Student: Here is the target, a PemK/MazF family toxin from a type II toxin-antitoxin system of Methanothrix: MPKGSIVLVHFPFTDLSSTKLRPALVLHEGHLDVTIAPMTTQRPDPPLPSDLLIRKGTLSFKATGLKEESWLLIDKIATLEKMFIEGILGKADDDLKRDVNAKLAECLMFNDVSAI

And here is the starting design, a minibinder: GIKVTFFGIAAKSQLVLRDLIAFAKKHKVKFELRPRKMPRDSGNIFDYSELTLFFGDDEKIFDKFMDFMDRAYKKYFGPEADDLDNNFNN

A model of the two together, with the target as the first chain:
Amino acid sequence: MPKGSIVLVHFPFTDLSSTKLRPALVLHEGHLDVTIAPMTTQRPDPPLPSDLLIRKGTLSFKATGLKEESWLLIDKIATLEKMFIEGILGKADDDLKRDVNAKLAECLMFNDVSAI
Amino acid sequence: GIKVTFFGIAAKSQLVLRDLIAFAKKHKVKFELRPRKMPRDSGNIFDYSELTLFFGDDEKIFDKFMDFMDRAYKKYFGPEADDLDNNFNN
């Protein structure tokens, strides 16, 4: 499950008789776990600066293996055991990786430290 | 080319994989099935099967597969599959 993979993830709040699967981007692959950002087809409301639209019809969208236009929820980063990954649908291309990096830098990096 | 991979770790997911293999055979889609091992946080090793389907550049059969896959998951996970923010080929 390499960094940059688009995966299907078992969502952790499903009951015993059902499974909810959600697409996600792998941001980091550990030894036993992965760090992911989940996706939704529902437009976030209210929107966050970290939300990233993957537009249907773009080359980036085609590389992901997604069926529908989706929002990547970069603020919803989670770490999951690899056993919760159902499959790999595709990958982030370089353009999507650049957009994700811009969002990560804007929303998760510390901006209030001095250069050494 | 277009390819997708499934791990079949859960028991119901293994039933889905059986149906996905049948789809691949019916439509002459190349596939590979590999035995794999996954370490757990508990220290146990978990055996699973890795299924990869190869669609090349055939977007038509890939779209048909994605519809089939959605139906296969609903079939084995039943009407209890909820409708919360599920983007699994929404």

Where do they meet?

Tutor: The binder's first strand forms backbone hydrogen bonds with target Glu86 and Ile88. Its second strand lies against target Leu32 and Glu81 through Met83, while its second helix reaches target Leu21 and Lys67. All the complexes here are computed models, so the outcomes are predictions too, rather than measurements.

Student: The first round changes binder Ala10 to Phe. This loop alanine has no stable contact with the target. What happens?

Tutor: Predicted binding is greatly improved. Phe10 rests against target His10, Met83 and Phe84, probably covering a surface that a methyl group cannot reach. The mutation is carried forward, and each round builds on, and is compared with, the best design so far.

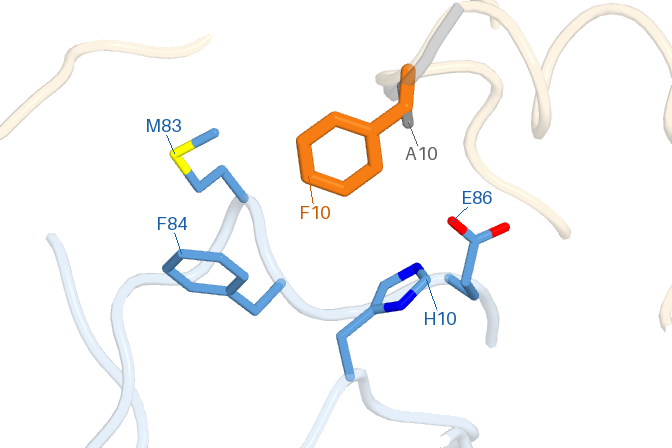
Ala10 to Phe beside target His10, Met83, Phe84 and Glu86, with the old side chain gray, the new one orange and target residues blue. Each close-up shows one of several predicted models, with close polar atoms joined by dashes; the text goes by what most predictions agree on, which may be fewer bonds.

Student: Next come Met38 to Leu and Phe46 to Tyr, on the second and third strands. Met38 touches target Lys82 and Met83, while Phe46 only grazes Met83.

Tutor: The pair is predicted to be harmless but brings no gain, so it is dropped. Both new residues contact target Met83, and Leu38 misses Lys82. Small gains and losses may cancel.

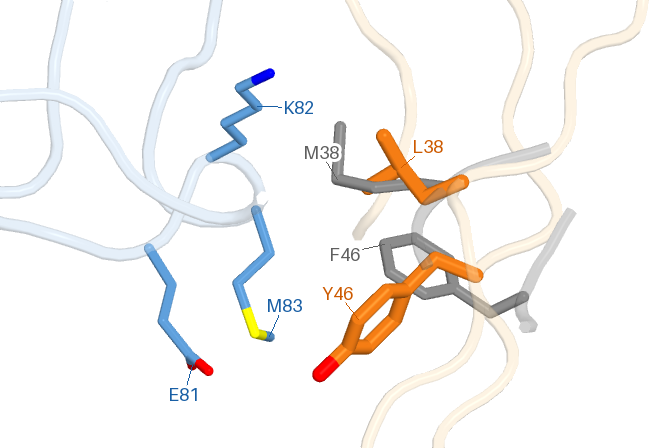
Met38 to Leu and Phe46 to Tyr, with target Glu81, Lys82 and Met83.

Student: What about Phe7 to Tyr? This first-strand residue lies against target Met1 and Ile85 through Ile88.

Tutor: That is predicted to weaken binding. Tyr7 keeps the backbone hydrogen bond to target Glu86 but loses contact with Ile88. The added hydroxyl may fit poorly in this largely nonpolar spot.

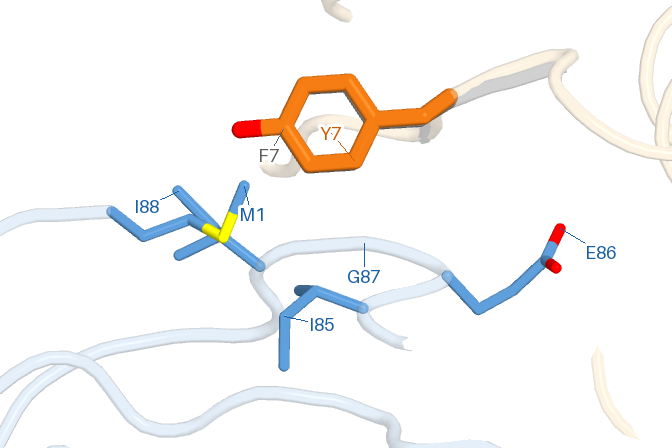
Phe7 to Tyr, with target Met1 and Ile85 through Ile88.

Student: And Phe10 to Ile with Arg40 to His? Phe10 covers target His10, Met83 and Phe84. Arg40, on the second strand, touches target Met83 and forms a salt bridge with Glu81.

Tutor: This is expected to be a much weaker binder. No reliable placement on the target emerges. Losing the large ring, the positive charge or both could be responsible.

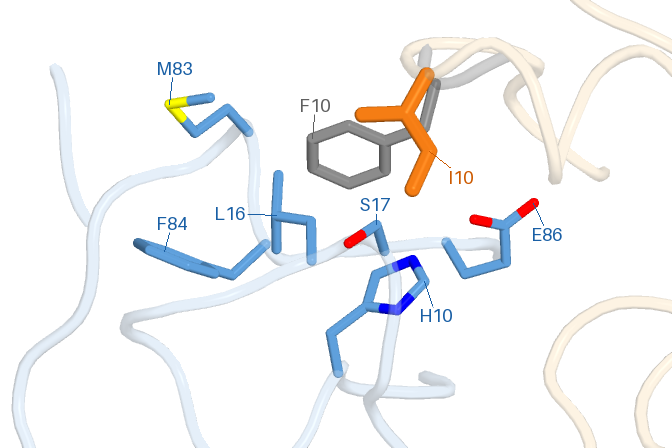
Phe10 to Ile, with target His10, Met83 and Phe84.

Student: How does Thr5 to Ile fare? This first-strand threonine forms a backbone hydrogen bond with target Ile88.

Tutor: It is expected to reduce affinity. Ile5 keeps that bond and adds packing against Ile88, but binder Arg40 and Tyr73 lose packing against target Glu81 and Leu8, respectively. The local gain may cost a better fit elsewhere.

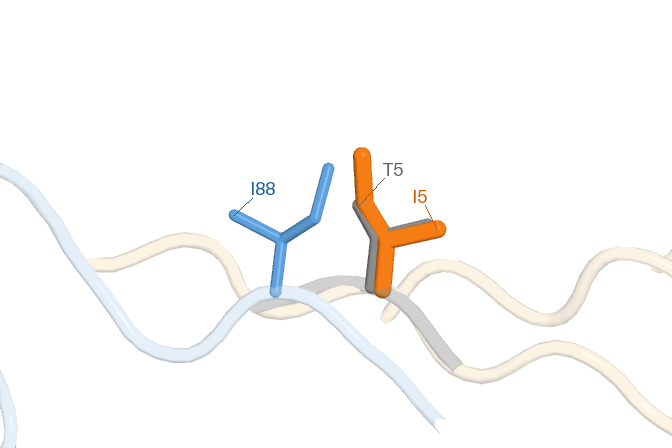
Thr5 to Ile, with target Ile88.

Student: Now Tyr73 to Trp and Glu80 to Arg. In the second helix, Tyr73 touches target Leu8 and Leu21 and hydrogen-bonds to Glu86. In the third, Glu80 pairs its backbone with that of target Leu21.

Tutor: Together they are predicted to be very harmful, leaving no trustworthy bound arrangement. A bulkier ring without the hydroxyl may not fit, or the charge reversal may be at fault.

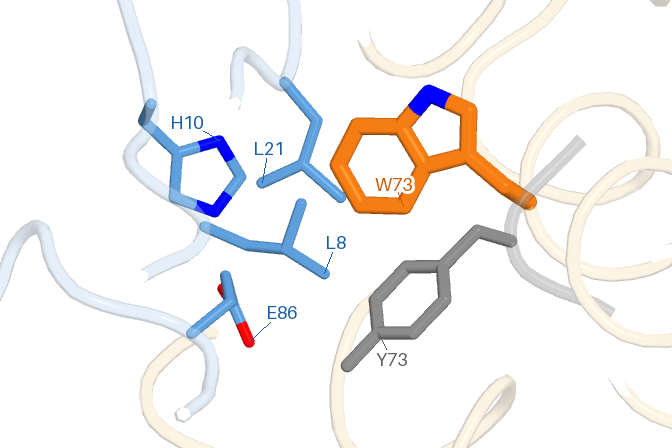
Tyr73 to Trp, with target Leu8, His10, Leu21 and Glu86.

Student: In those same helices, what of Phe77 to Ile and Asp83 to Ile? Phe77 contacts target His10, and Asp83 makes a salt bridge with target Lys20.

Tutor: Predicted binding is essentially unchanged, and neither is kept. Ile77 only skims the target, while Ile83 trades the salt bridge for packing against target Leu8 and Leu21. The new nonpolar contact may offset the losses.

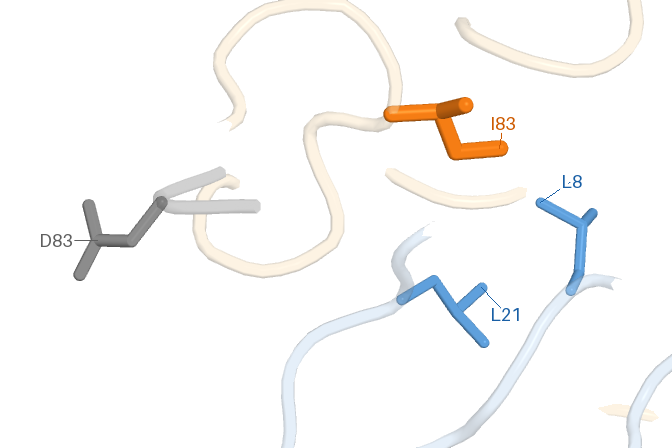
Asp83 to Ile near target Leu8 and Leu21, with the old binder overlaid on the new pose.

Student: Then Val4 to Ile and Glu80 to Asp? First-strand Val4 rests on target Leu89, and Glu80 has its backbone bond to target Leu21.

Tutor: Predicted binding is sharply reduced. Ile4 still touches Leu89, but Asp80 loses the bond and meets target Phe13 instead, while binder Leu84 leaves Leu21. This suggests that the segment shifts, though neither mutation can be blamed alone.

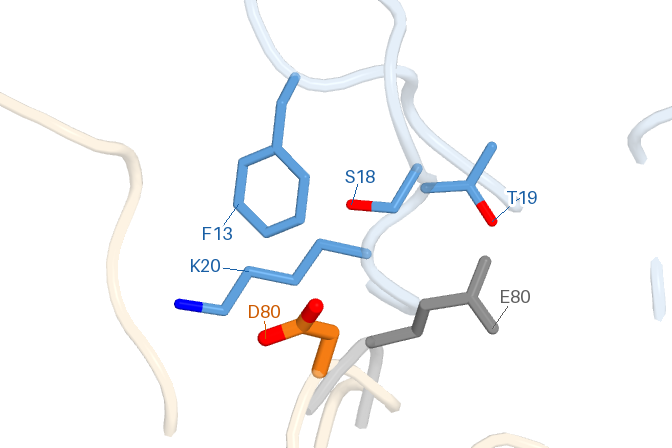
Glu80 to Asp, with target Phe13, Ser18, Thr19 and Lys20.

Student: Suppose the round changes that same Glu80 to Asn, and Phe88 to Asp. Phe88, in the binder's tail, touches target Leu8.

Tutor: The result is expected to be a weaker binder. Neither new residue holds a lasting contact with the target, so the lost backbone bond and lost nonpolar packing may both contribute.

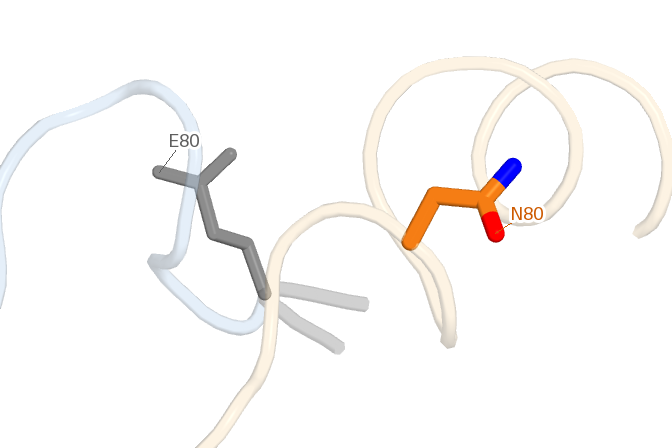
Glu80 to Asn, with the old binder overlaid on the new pose and no target residue near enough to draw.

Student: What about Phe6 to Tyr and Pro39 to Trp? These strand residues sit against target Leu89 and Leu32, respectively.

Tutor: They are predicted to weaken binding severely, and the binder's position becomes uncertain. A hydroxyl beside a leucine could be unfavorable, as could a bulky tryptophan in place of compact proline.

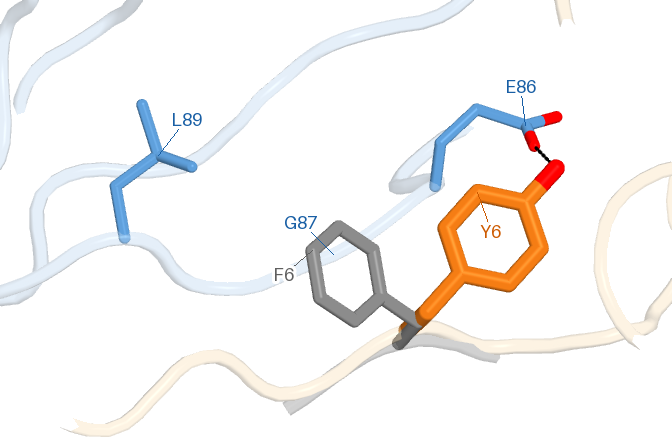
Phe6 to Tyr, with target Glu86, Gly87 and Leu89.

Student: And Phe10 to Thr with Phe88 to Trp? The loop ring lies on target His10, Met83 and Phe84, and the tail ring on target Leu8.

Tutor: That combination is predicted to be very harmful. Trp88 reaches target Val9, Phe11, Phe13, Arg22 and Pro38, but Thr10 merely brushes target Leu16. The broader tail contact apparently cannot make up for losing the ring at position 10, and may itself disturb the fit.

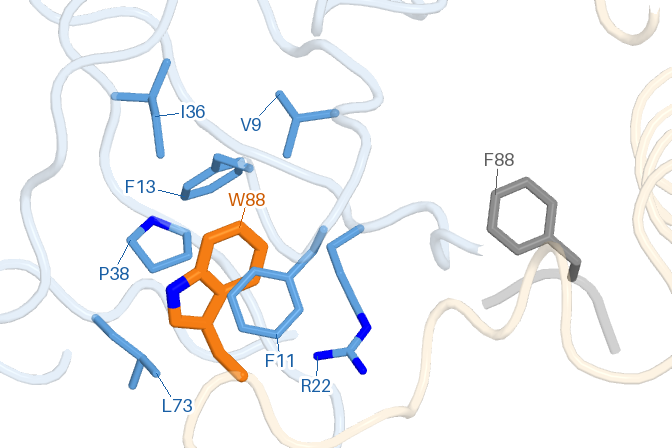
Phe88 to Trp near target Val9, Phe11, Phe13, Arg22 and Pro38, with the old binder overlaid on the new pose.

Student: Next are Phe77 to Lys and Asn87 to Tyr. Phe77 leans on target His10, while Asn87, in the tail, brushes target Pro23, Thr41 and Glu68.

Tutor: This is expected to reduce affinity substantially. Tyr87 settles against Pro23, but Lys77 finds no stable partner, and binder Tyr73 loses target Leu8. Since isoleucine is tolerated in an earlier pair, position 77 may prefer a nonpolar side chain.

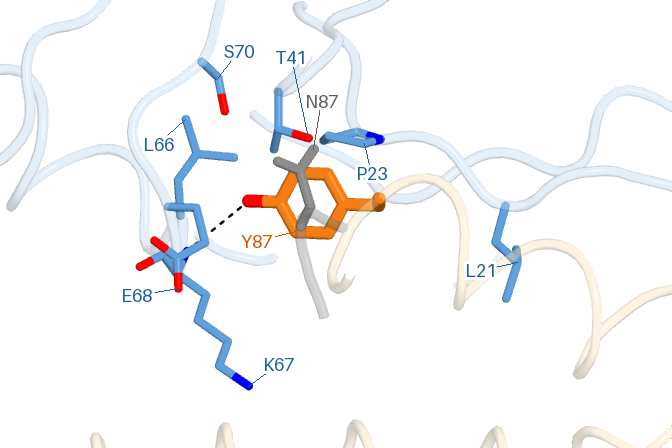
Asn87 to Tyr, with target Pro23, Thr41 and Glu68.

Student: How about Arg40 to His and Asp41 to Arg? Arg40 has its salt bridge with target Glu81, and Asp41, in the adjoining loop, sits near that same glutamate.

Tutor: Predicted binding is improved, and both are carried forward. His40 makes only faint contact with target Leu32 and Met83, but Arg41 forms salt bridges with target Asp33 and Glu81. Turning repulsion into attraction probably outweighs the lost bridge.

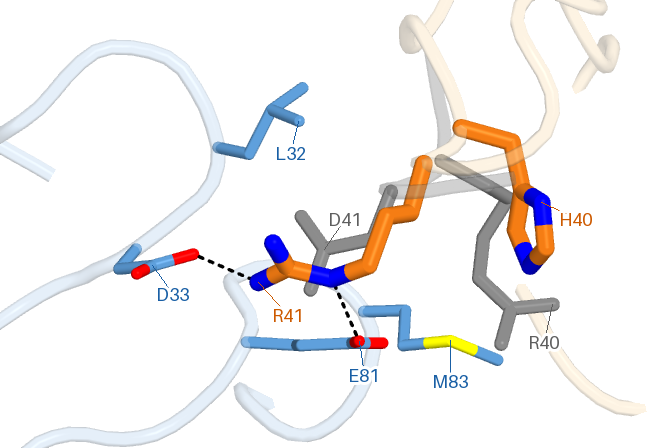
Arg40 to His and Asp41 to Arg, with target Leu32, Asp33, Glu81 and Met83.

Student: Back on the first strand, what does Phe6 to Lys do? The ring rests against target Leu89.

Tutor: It is expected to be a far weaker binder than the best design so far, with no dependable placement. A charged side chain is probably a poor partner for leucine. With the earlier tyrosine variant, this suggests that position 6 needs to stay nonpolar.

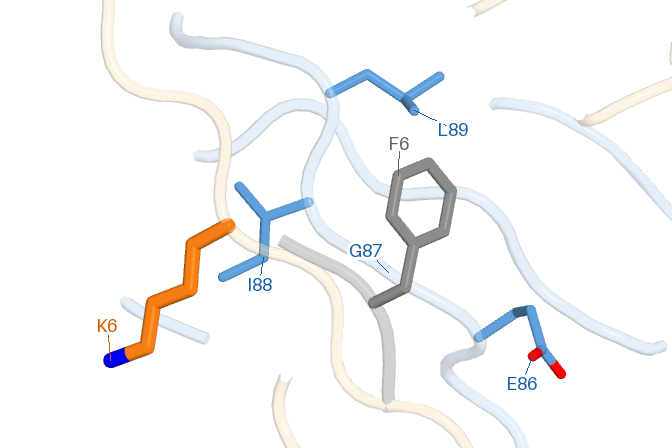
Phe6 to Lys near target Glu86 through Leu89, with the variant overlaid on the earlier design's pose.

Student: And Glu80 to His alone? Glu80 now touches target Thr19 as well as bonding to the backbone of Leu21.

Tutor: Predicted binding is reduced. His80 lies against target Phe13 and Ser18, and the backbone bond is gone. No replacement tried here shows that bond, so glutamate may help hold the backbone in place.

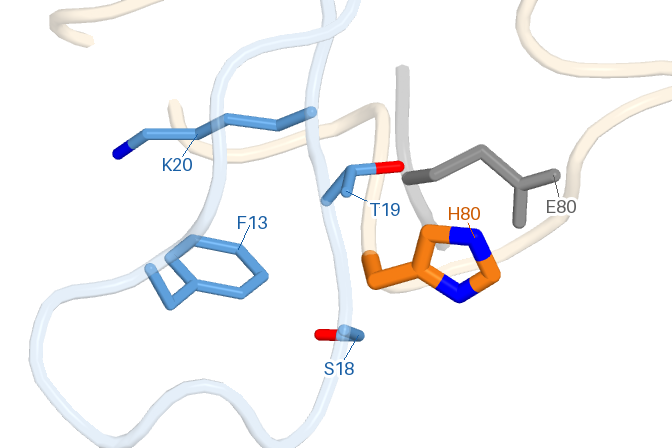
Glu80 to His, with target Phe13, Ser18, Thr19 and Lys20.

Student: What of His40 to Arg with Asp70 to Ile? His40 grazes target Leu32 and Met83, and Asp70, in the second helix, has a salt bridge with target Lys67.

Tutor: They are expected to enhance affinity, and both are kept. Arg40 regains target Met83 and takes over the Glu81 bridge from Arg41. Ile70 only skims Lys67, which binder Met66 now touches. The restored arginine may help, but the two effects cannot be separated.

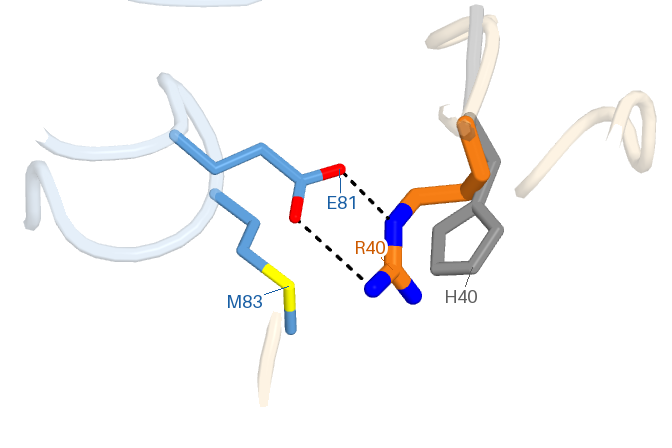
His40 to Arg, with target Glu81 and Met83.

Student: Now Phe62 to His and Phe88 to Lys. Phe62, in the second helix, touches target Gly65, and Phe88 now lies against target Arg22, Thr40, Leu73 and Lys76.

Tutor: The pair is predicted to strengthen binding and is kept. His62 hardly reaches Gly65, and Lys88 rests against target Gln42. Binder Asn86 gains a hydrogen bond to Gln42, and binder Asp82 a salt bridge with target Lys20. The tail may settle into a better polar arrangement, though neither mutation is tested alone.

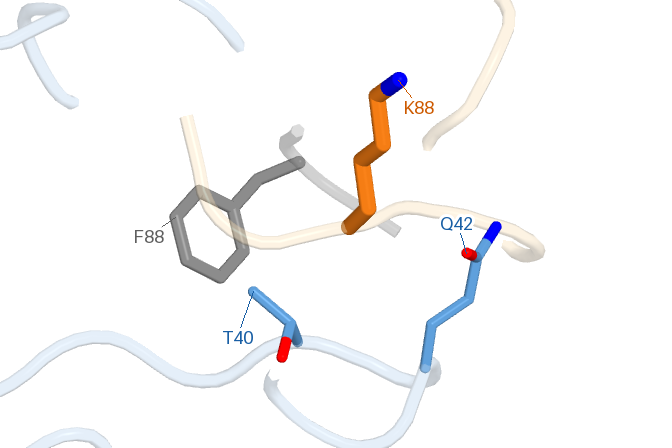
Phe88 to Lys near target Thr40 and Gln42, with the old binder overlaid on the new pose.

Student: Which design comes out best overall?

Tutor: The one from that round: GIKVTFFGIFAKSQLVLRDLIAFAKKHKVKFELRPRKMPRRSGNIFDYSELTLFFGDDEKIHDKFMDFMIRAYKKYFGPEADDLDNNKNN

It differs from the start by Ala10 to Phe, Asp41 to Arg, Phe62 to His, Asp70 to Ile and Phe88 to Lys. It is expected to be a much stronger binder, and its interface is modelled with confidence.

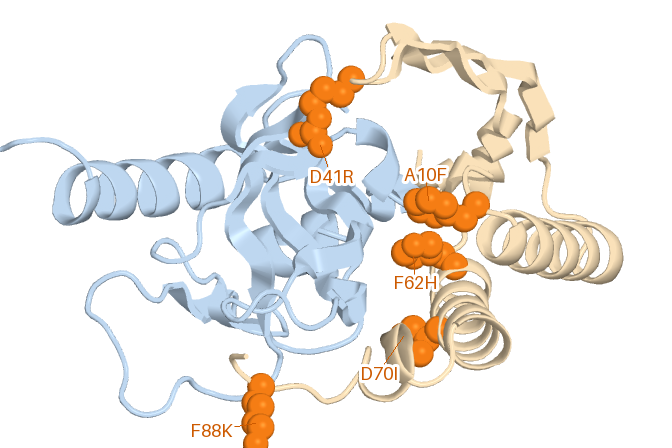
The whole final complex, with the target pale blue, the binder pale orange and the side chains that differ from the start as orange spheres.

Student: So what does this target want from a binder?

Tutor: The predictions favor a first strand paired with the backbone of target Glu86 and Ile88, with threonine at binder position 5 and phenylalanines at 6 and 7. The clearest single gain is Phe10, over target Met83 and Phe84. Arginines at 40 and 41 suit the acidic area around target Glu81. The favored design also keeps Tyr73, a nonpolar residue at 77 and Glu80 beside target Leu21, with acidic side chains facing target Lys20, Arg22 and Lys67 and a polar tail along Thr41 and Gln42.

The predictions argue against a charge at binder position 6, a hydroxyl at 7, isoleucine at 5 and replacing Glu80. Smaller residues at 10 also fare poorly, as do tryptophan at 39 or 73 and lysine at 77, although those last three appear only alongside other mutations.